Supplementary Note: Sequential substitutions in a nanobody modelled against BamE

The target is the outer membrane protein assembly factor BamE from Cytophagales, shown as a sequence that may be a single domain of the protein. BamE belongs to the machinery that folds and inserts proteins into the bacterial outer membrane. The binder is a nanobody of 124 residues. Every structure and every binding outcome below is computed, not measured, and whether any of these designs binds in reality is unknown.

Target sequence: MKIIKNSFWVVALFLSLIGCTSAPDRIGDLDLKKWRSDRGGCEGIRKNQLADFKKIESQLLNKHIDEVGQLLGRPDIHQLGGRDQKFYVYFFEKGTHCTDITKKSEGQKVILRFNAIGYLAEVTHQTKPL

Starting nanobody sequence: QVQLQESGGGLVQPGGSLRLSCAASGRTSSNYTMGWFRQAPGKGREFVASISWFFDSEDYTDSVKGRFTISRDNAKNTMYLQMNNLKPEDTATYYCARSLHGFLTDKEEDYDHWGQGTQVTVSS

Predicted structure:
């Protein structure tokens, strides 16, 4: 019991040190600290960042999913697709997803498709409901 | 491995209704979108409606909004298209399709599994 608890504390401490590595504050005109602080677009910050995001989104192509996650933070939705693809969703606008992620939301969003080996292959903007 | 089978097409007068079904067989996850496309003679295949299997959200092409309703039955692994107030312009072969992902899409190239089609004819 004590050994398991000690191992847990060591693992937690190691993860905390990893979490202290600095992520970039900016890419182009896009303020990544503000971006990451607005999970789901629910605080209204990401809504004002749409134009800046579009200016830099081509720089995200061919980046590994781990690097994209370091830049943009945790996705609002993470989905596994066919052929070992992965999808990250980031909302720009608040919507019903802010109170219940299972609700259909028409808010402006971007969908990032990562290919089977984990590299960003496609960026899609849409307002279609999730 | 996935097979799609449409049914419910037919001949109907303008203003009438039809209900199309698309039964899916084979192993599936809930991370896909299903859609209806249609092709009139001499025209390309066009998007009609789609439904996300996981999110249960729907999208429609403008010309069918308010008249067509897409739905699903998870227990039967079946998608439906309720078509009301049918018009001669709705005459086409209707295809069901399944995408590689669970997000709504009207892009034909996102769909990798297709049924054989069912004919809908709206004629007086």

Both chains are numbered sequentially from their first residue, so the nanobody numbers do not follow an antibody numbering scheme.

The site on BamE combines strands and loops. The strands offer polar Gln79, small Gly81 and Gly82, hydrophobic Phe87, Val89 and Ile111, and the polar or acidic Glu122, Thr124 and Gln126. The loops add two positive charges, Lys104 and Lys128, beside Pro129 and Leu130. In the starting model, the binder's CDR2 faces the loops: Glu58 and Asp59 form salt bridges with the target's Lys104 and Lys128, and Phe55 packs against Ile77 and Leu130. In CDR3, Phe103 lies over the hydrophobic strand residues, while Asp106 and Lys107 pair with the target's Lys128 and Glu122. Each round below alters the working design, meaning the best design so far.

Round 1. The substitution is Phe103Met, in CDR3. Predicted binding is stronger, and Met103 enters the working design. The original Phe103 packs on the target's Gln79, Phe87, Val89, Ile111 and Leu130; Met103 touches Phe87, Ile111 and Thr124. The pose also shifts. Binder residues Tyr32 and Phe54 gain contacts along Gln79, Gly81 and Gly82, while Ser57 loses its contacts with Pro129 and Leu130, and Leu100 loses a backbone hydrogen bond to Gly82. With so much moving at once, the contacts do not show why methionine is preferred here.

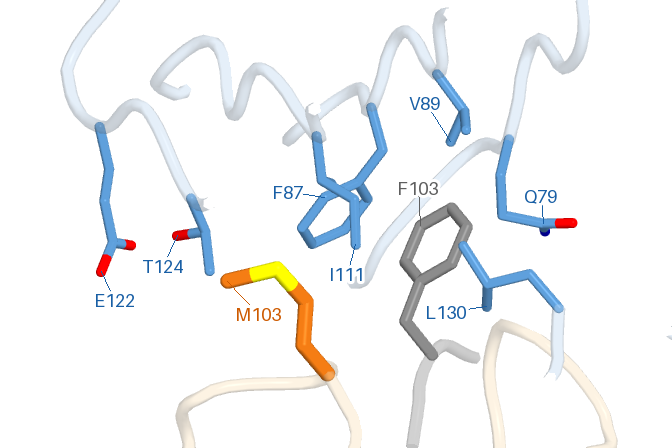
Close-up of Phe103Met, with the old side chain in gray, the new one in orange and target residues Gln79, Phe87, Val89, Ile111, Glu122, Thr124 and Leu130 in blue. Dashes in these pictures mark polar contacts in a single prediction; a bond that most other predictions lack is treated as absent in the text.

Round 2. Phe54Leu, in CDR2, is computed to be favorable, and the working design now carries Leu54. Phe54 packs on the target's Gly81, Gly82 and Phe87 and makes a backbone hydrogen bond to Gln79. Leu54 keeps a hydrophobic contact with Phe87 and packs on Gln79. Nearby, the binder's Asn31 now packs on Gly81, and its side chain hydrogen-bonds to the backbone of Gly82. A smaller hydrophobic residue probably suits this spot, although Tyr32, Asp59 and Met103 each lose a packing contact.

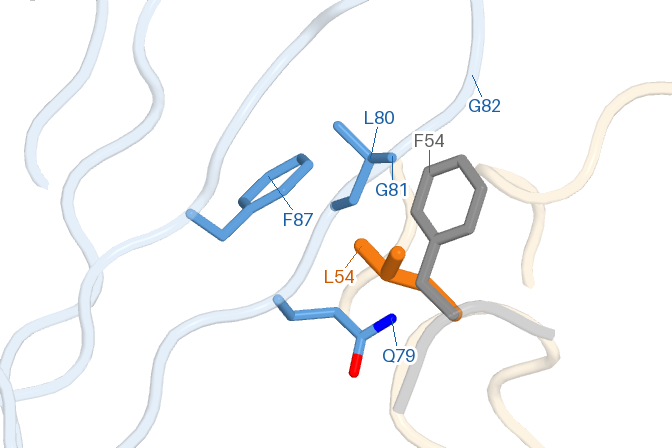
Close-up of Phe54Leu, with target residues Gln79, Leu80, Gly81, Gly82 and Phe87.

Round 3. Met103Phe restores the original aromatic residue at position 103, now beside Leu54. Predicted binding is far weaker, so Met103 stays. Met103 packs on the target's Ile111 and Thr124, whereas Phe103 reaches Phe87, Val89, Ile111 and Leu130. That is a broader hydrophobic contact, so the listed contacts do not explain the loss.

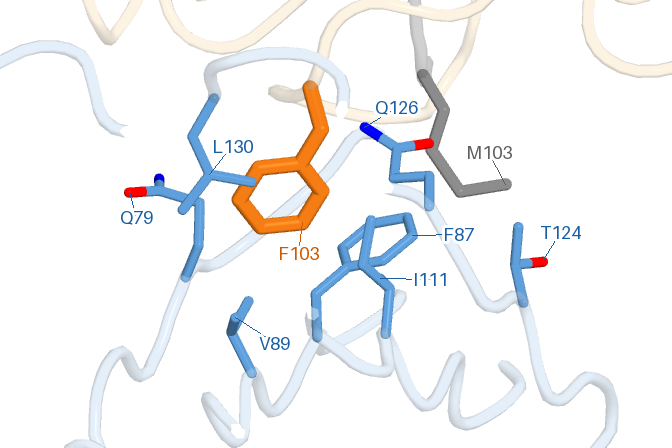
Close-up of Met103Phe, with target residues Gln79, Phe87, Val89, Ile111, Thr124, Gln126 and Leu130.

Round 4. Two neighboring CDR3 substitutions are made together, Leu104Phe and Thr105Val. The pair is computed to be unfavorable, and the working design is unchanged. Leu104 packs on the target's Lys128 and Pro129 and makes a backbone hydrogen bond to Gln126. In the variant the binder adopts a different pose, in which Phe104 sits among Gly82, Arg83, Gln85, Phe87 and Arg113. Thr105 has only a marginal contact with Lys128, and Val105 has no steady one. Losing the Leu104 contacts may contribute, but the pair does not reveal which substitution is responsible.

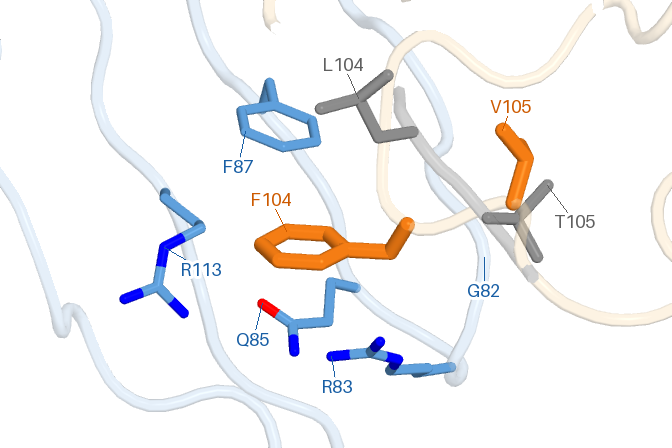
Close-up of Leu104Phe and Thr105Val, with the old binder laid onto the new pose and target residues Gly82, Arg83, Gln85, Phe87 and Arg113.

Round 5. Met103Phe is combined with Thr105Val. Predicted binding is stronger, and both substitutions are carried forward. Met103 packs on the target's Ile111 and Thr124; Phe103 keeps both and adds Glu122. Residue 105 makes only slight contact with Lys128 before and after. Since Met103Phe without Val105 fares far worse in round 3, the benefit appears to depend on the combination, though the contacts do not show how Val105 helps.

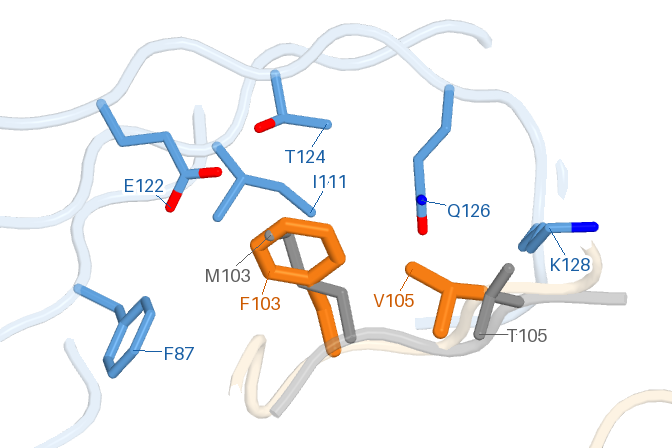
Close-up of Met103Phe and Thr105Val, with target residues Phe87, Ile111, Glu122, Thr124, Gln126 and Lys128.

Round 6. Ser57Thr, in CDR2, is computed to be favorable, and Thr57 joins the working design. The Ser57 side chain packs on the target's Lys104 and hydrogen-bonds to the backbone of Pro129. Threonine preserves both interactions and also packs on Pro129. The likely reason is its extra methyl group, which adds hydrophobic surface without giving up the hydroxyl.

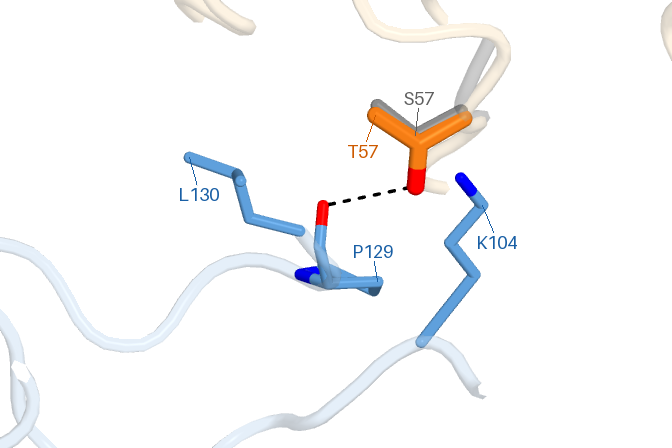
Close-up of Ser57Thr, with target residues Lys104, Pro129 and Leu130.

Round 7. With Asp59Met, in CDR2, predicted binding is far weaker, and Asp59 is retained. Asp59 forms a salt bridge with the target's Lys128 and packs on Pro129. For the methionine variant the model finds no dependable placement, so its contacts cannot be read. Methionine has no charge to offer Lys128, which probably accounts for at least part of the loss.

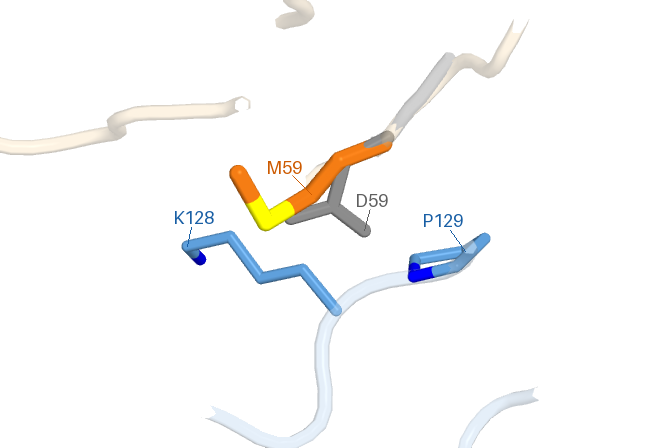
Close-up of Asp59Met, with the variant laid onto the earlier design's pose and target residues Lys128 and Pro129.

Round 8. Asp56Val, also in CDR2, is computed to be unfavorable, and the working design keeps Asp56. The one listed contact, a hydrogen bond from the binder's backbone to the target's Lys104, is present with either residue. What changes is the side chain: valine removes a negative charge close to a positive lysine, a plausible reason for the weaker prediction.

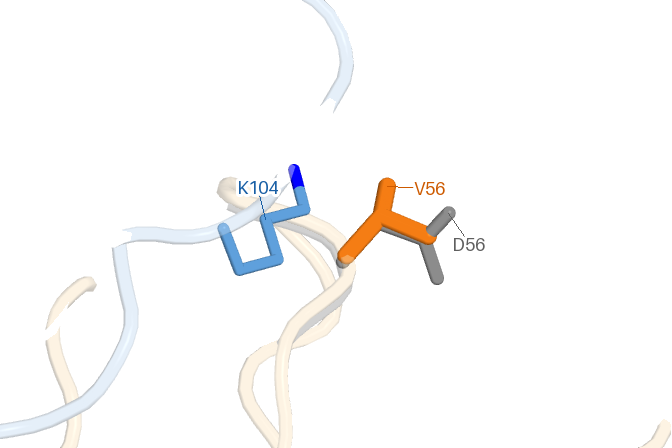
Close-up of Asp56Val, with target residue Lys104.

Round 9. Thr57Glu places an acid at position 57. Predicted binding is far weaker, and Thr57 remains. Thr57 packs on the target's Lys104 and Pro129, and its side chain hydrogen-bonds to the Pro129 backbone. The glutamate variant yields no reliable pose. A negative charge near Lys104 might look attractive, but glutamate is larger and lacks the hydroxyl shared by serine and threonine, which may matter more here.

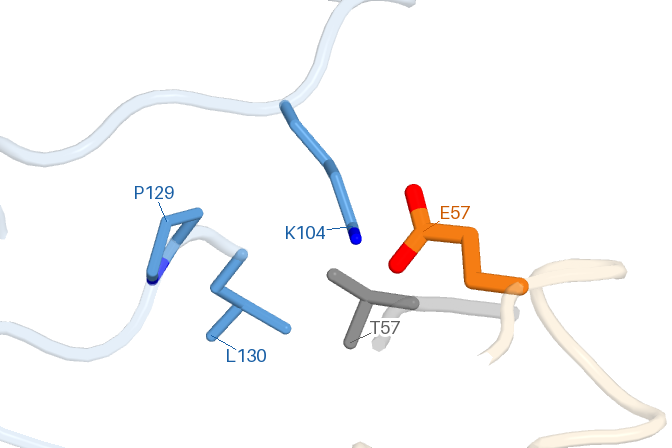
Close-up of Thr57Glu, with target residues Lys104, Pro129 and Leu130.

Round 10. Phe103Ser is computed to be strongly unfavorable, so Phe103 is kept. Phe103 packs on the target's Ile111, Glu122 and Thr124, but the serine variant has no trustworthy placement. Serine is small and polar, and it probably cannot replace the hydrophobic surface that phenylalanine offers Ile111.

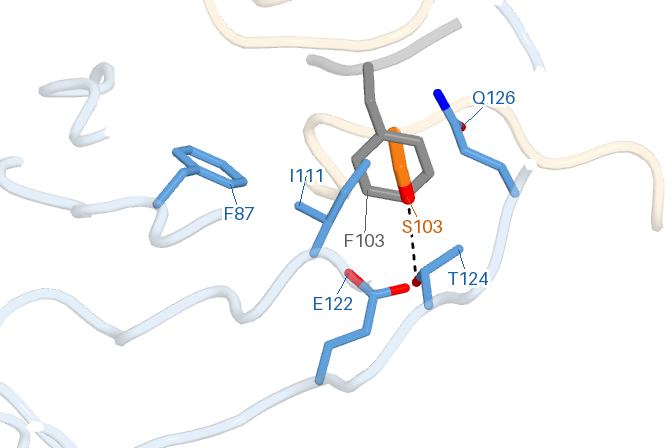
Close-up of Phe103Ser, with target residues Phe87, Ile111, Glu122, Thr124 and Gln126.

Round 11. Phe103Leu keeps position 103 hydrophobic but removes the aromatic ring. Predicted binding is weaker, and the working design does not change. Leu103 still packs on the target's Ile111 and Thr124 but loses Phe103's contact with Glu122. The smaller side chain probably covers less of this surface.

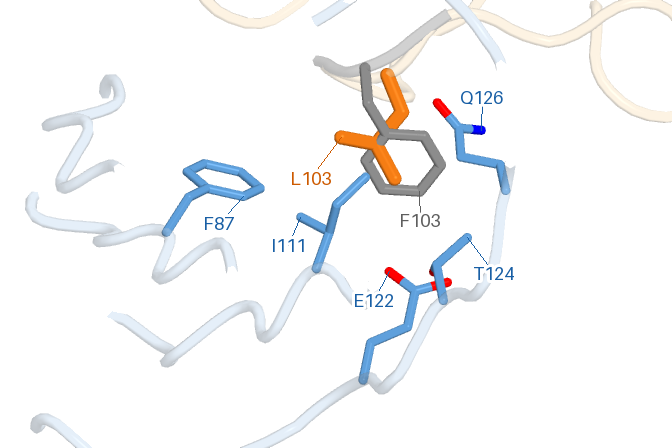
Close-up of Phe103Leu, with target residues Phe87, Ile111, Glu122, Thr124 and Gln126.

Round 12. Asp56Ser makes predicted binding far weaker, and Asp56 stays in place. Asp56's backbone hydrogen bond to the target's Lys104 gives way to a marginal contact from Ser56. Elsewhere, Thr57 gains packing on Leu130, while Phe103 loses Glu122. As with valine, the negative charge near Lys104 is gone, and here the backbone hydrogen bond goes too.

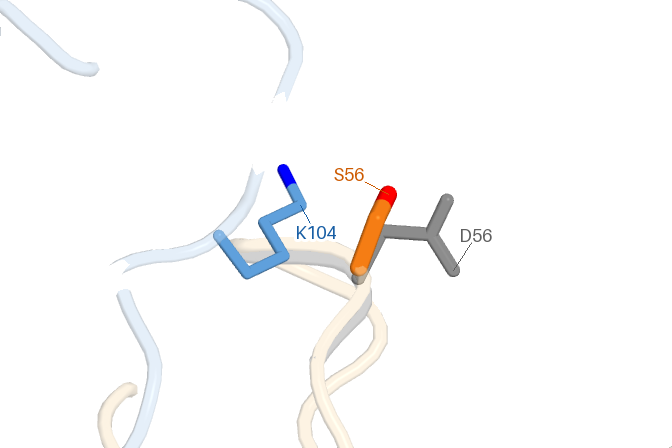
Close-up of Asp56Ser, with target residue Lys104.

Round 13. Phe55Ile and Asp56Gly are introduced together in CDR2. The pair is computed to be strongly unfavorable, and neither is adopted. Phe55 packs on the target's Gln79, Phe87 and Leu130, and both residues make backbone hydrogen bonds to Lys104. The variant has no well-defined pose. Losing the aromatic ring and the acid could each hurt, but the pair cannot separate their effects.

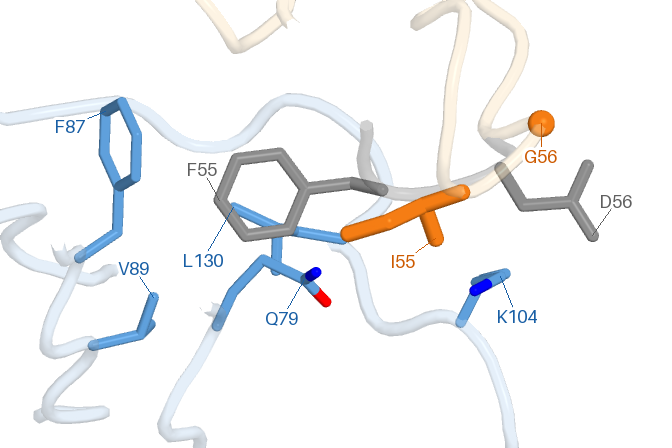
Close-up of Phe55Ile and Asp56Gly, with the variant laid onto the earlier design's pose and target residues Gln79, Phe87, Val89, Lys104 and Leu130.

Round 14. Asp106Glu, in CDR3, lengthens an acidic side chain without changing its charge. Predicted binding is weaker, and Asp106 is kept. Both residues pack on the target's Lys128 and form a salt bridge with it, so the contacts leave the difference unexplained.

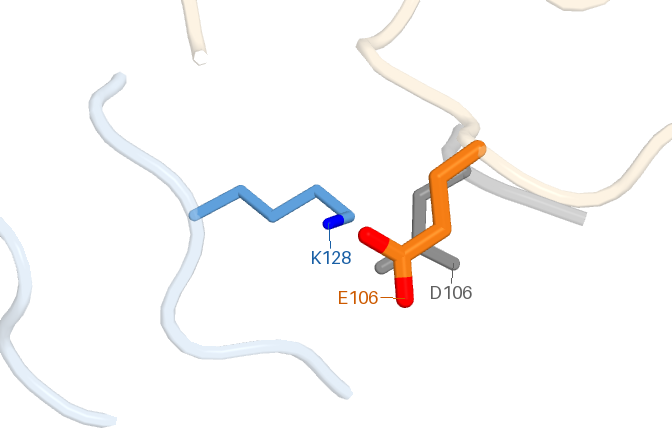
Close-up of Asp106Glu, with target residue Lys128.

Round 15. Phe103Trp puts a larger aromatic residue at position 103. It is computed to be unfavorable, and Phe103 remains. Trp103 retains the contacts with the target's Ile111, Glu122 and Thr124 and adds Phe87 and Gln126. The binder's Ser30 and Phe55 also gain contacts, with Gly82 and Val89. More contacts do not bring a better prediction here; tryptophan's extra bulk may fit less well, though the contacts do not establish this.

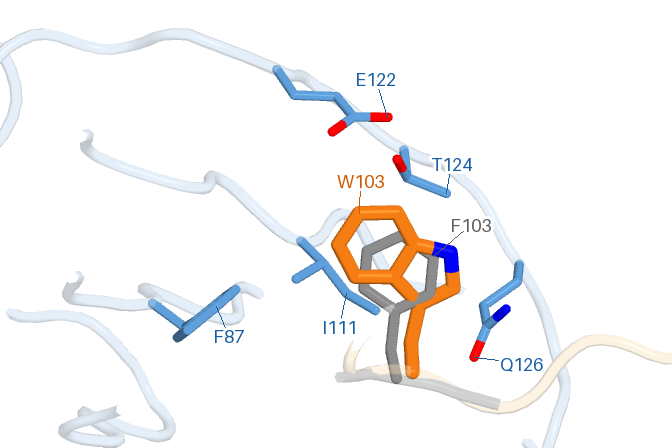
Close-up of Phe103Trp, with target residues Phe87, Ile111, Glu122, Thr124 and Gln126.

Round 16. With Leu54Asn, in CDR2, predicted binding is far weaker, and Leu54 is retained. Leu54 packs on the target's Gln79, Gly81 and Phe87, whereas the asparagine variant gives no dependable pose. A polar side chain is probably a poor replacement for a hydrophobic one beside Phe87.

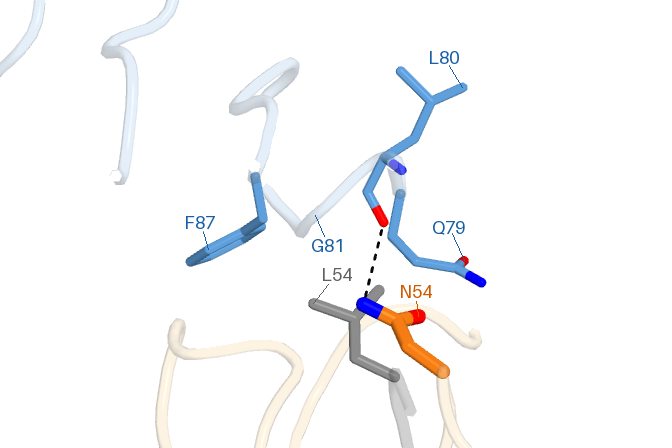
Close-up of Leu54Asn, with target residues Gln79, Leu80, Gly81 and Phe87.

The best design overall is therefore the one reached in round 6. It differs from the start by Phe54Leu, Ser57Thr and Thr105Val, with phenylalanine again at position 103, and its predicted binding is far stronger than that of the starting design.

Final nanobody sequence: QVQLQESGGGLVQPGGSLRLSCAASGRTSSNYTMGWFRQAPGKGREFVASISWLFDTEDYTDSVKGRFTISRDNAKNTMYLQMNNLKPEDTATYYCARSLHGFLVDKEEDYDHWGQGTQVTVSS

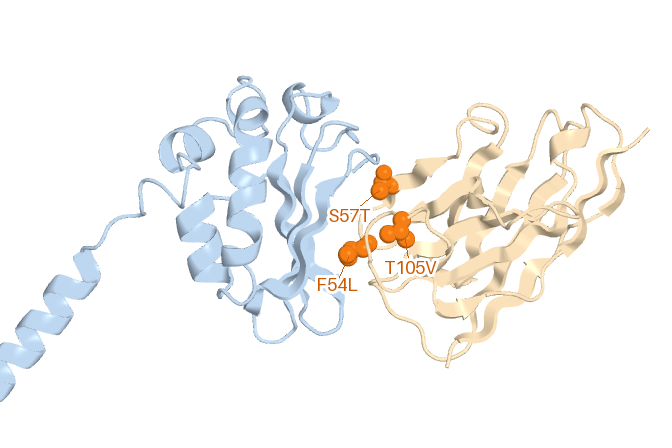
The whole final complex, with the target in pale blue, the binder in pale orange and the side chains that differ from the start as orange spheres.

What this target wants from a binder, as far as the predictions show, is acidic side chains facing its loop lysines and well-sized hydrophobic ones over its strands. Asp59 and Asp106 both pair with the target's Lys128. Methionine at 59 is strongly disfavored, and even glutamate at 106 is predicted to be worse. Near Lys104, the predictions favor aspartate at position 56 over valine or serine. Position 57 favors a small side chain with a hydroxyl, threonine ahead of serine, and disfavors glutamate.

Over the strands, position 54 favors leucine over phenylalanine and strongly disfavors asparagine. Position 103 depends on its surroundings: methionine is preferred in earlier versions, but once Val105 is present phenylalanine is favored over leucine, tryptophan and especially serine. Phe55 and Leu104 make substantial contacts and seem worth keeping, though each was changed only alongside a neighbor, so their individual importance is uncertain. Asn31, never varied, contributes a side-chain hydrogen bond to the Gly82 backbone.

The predictions therefore advise against removing acids that face the lysines, placing polar residues at 54 or 103, and assuming that a larger side chain with more contacts will be better.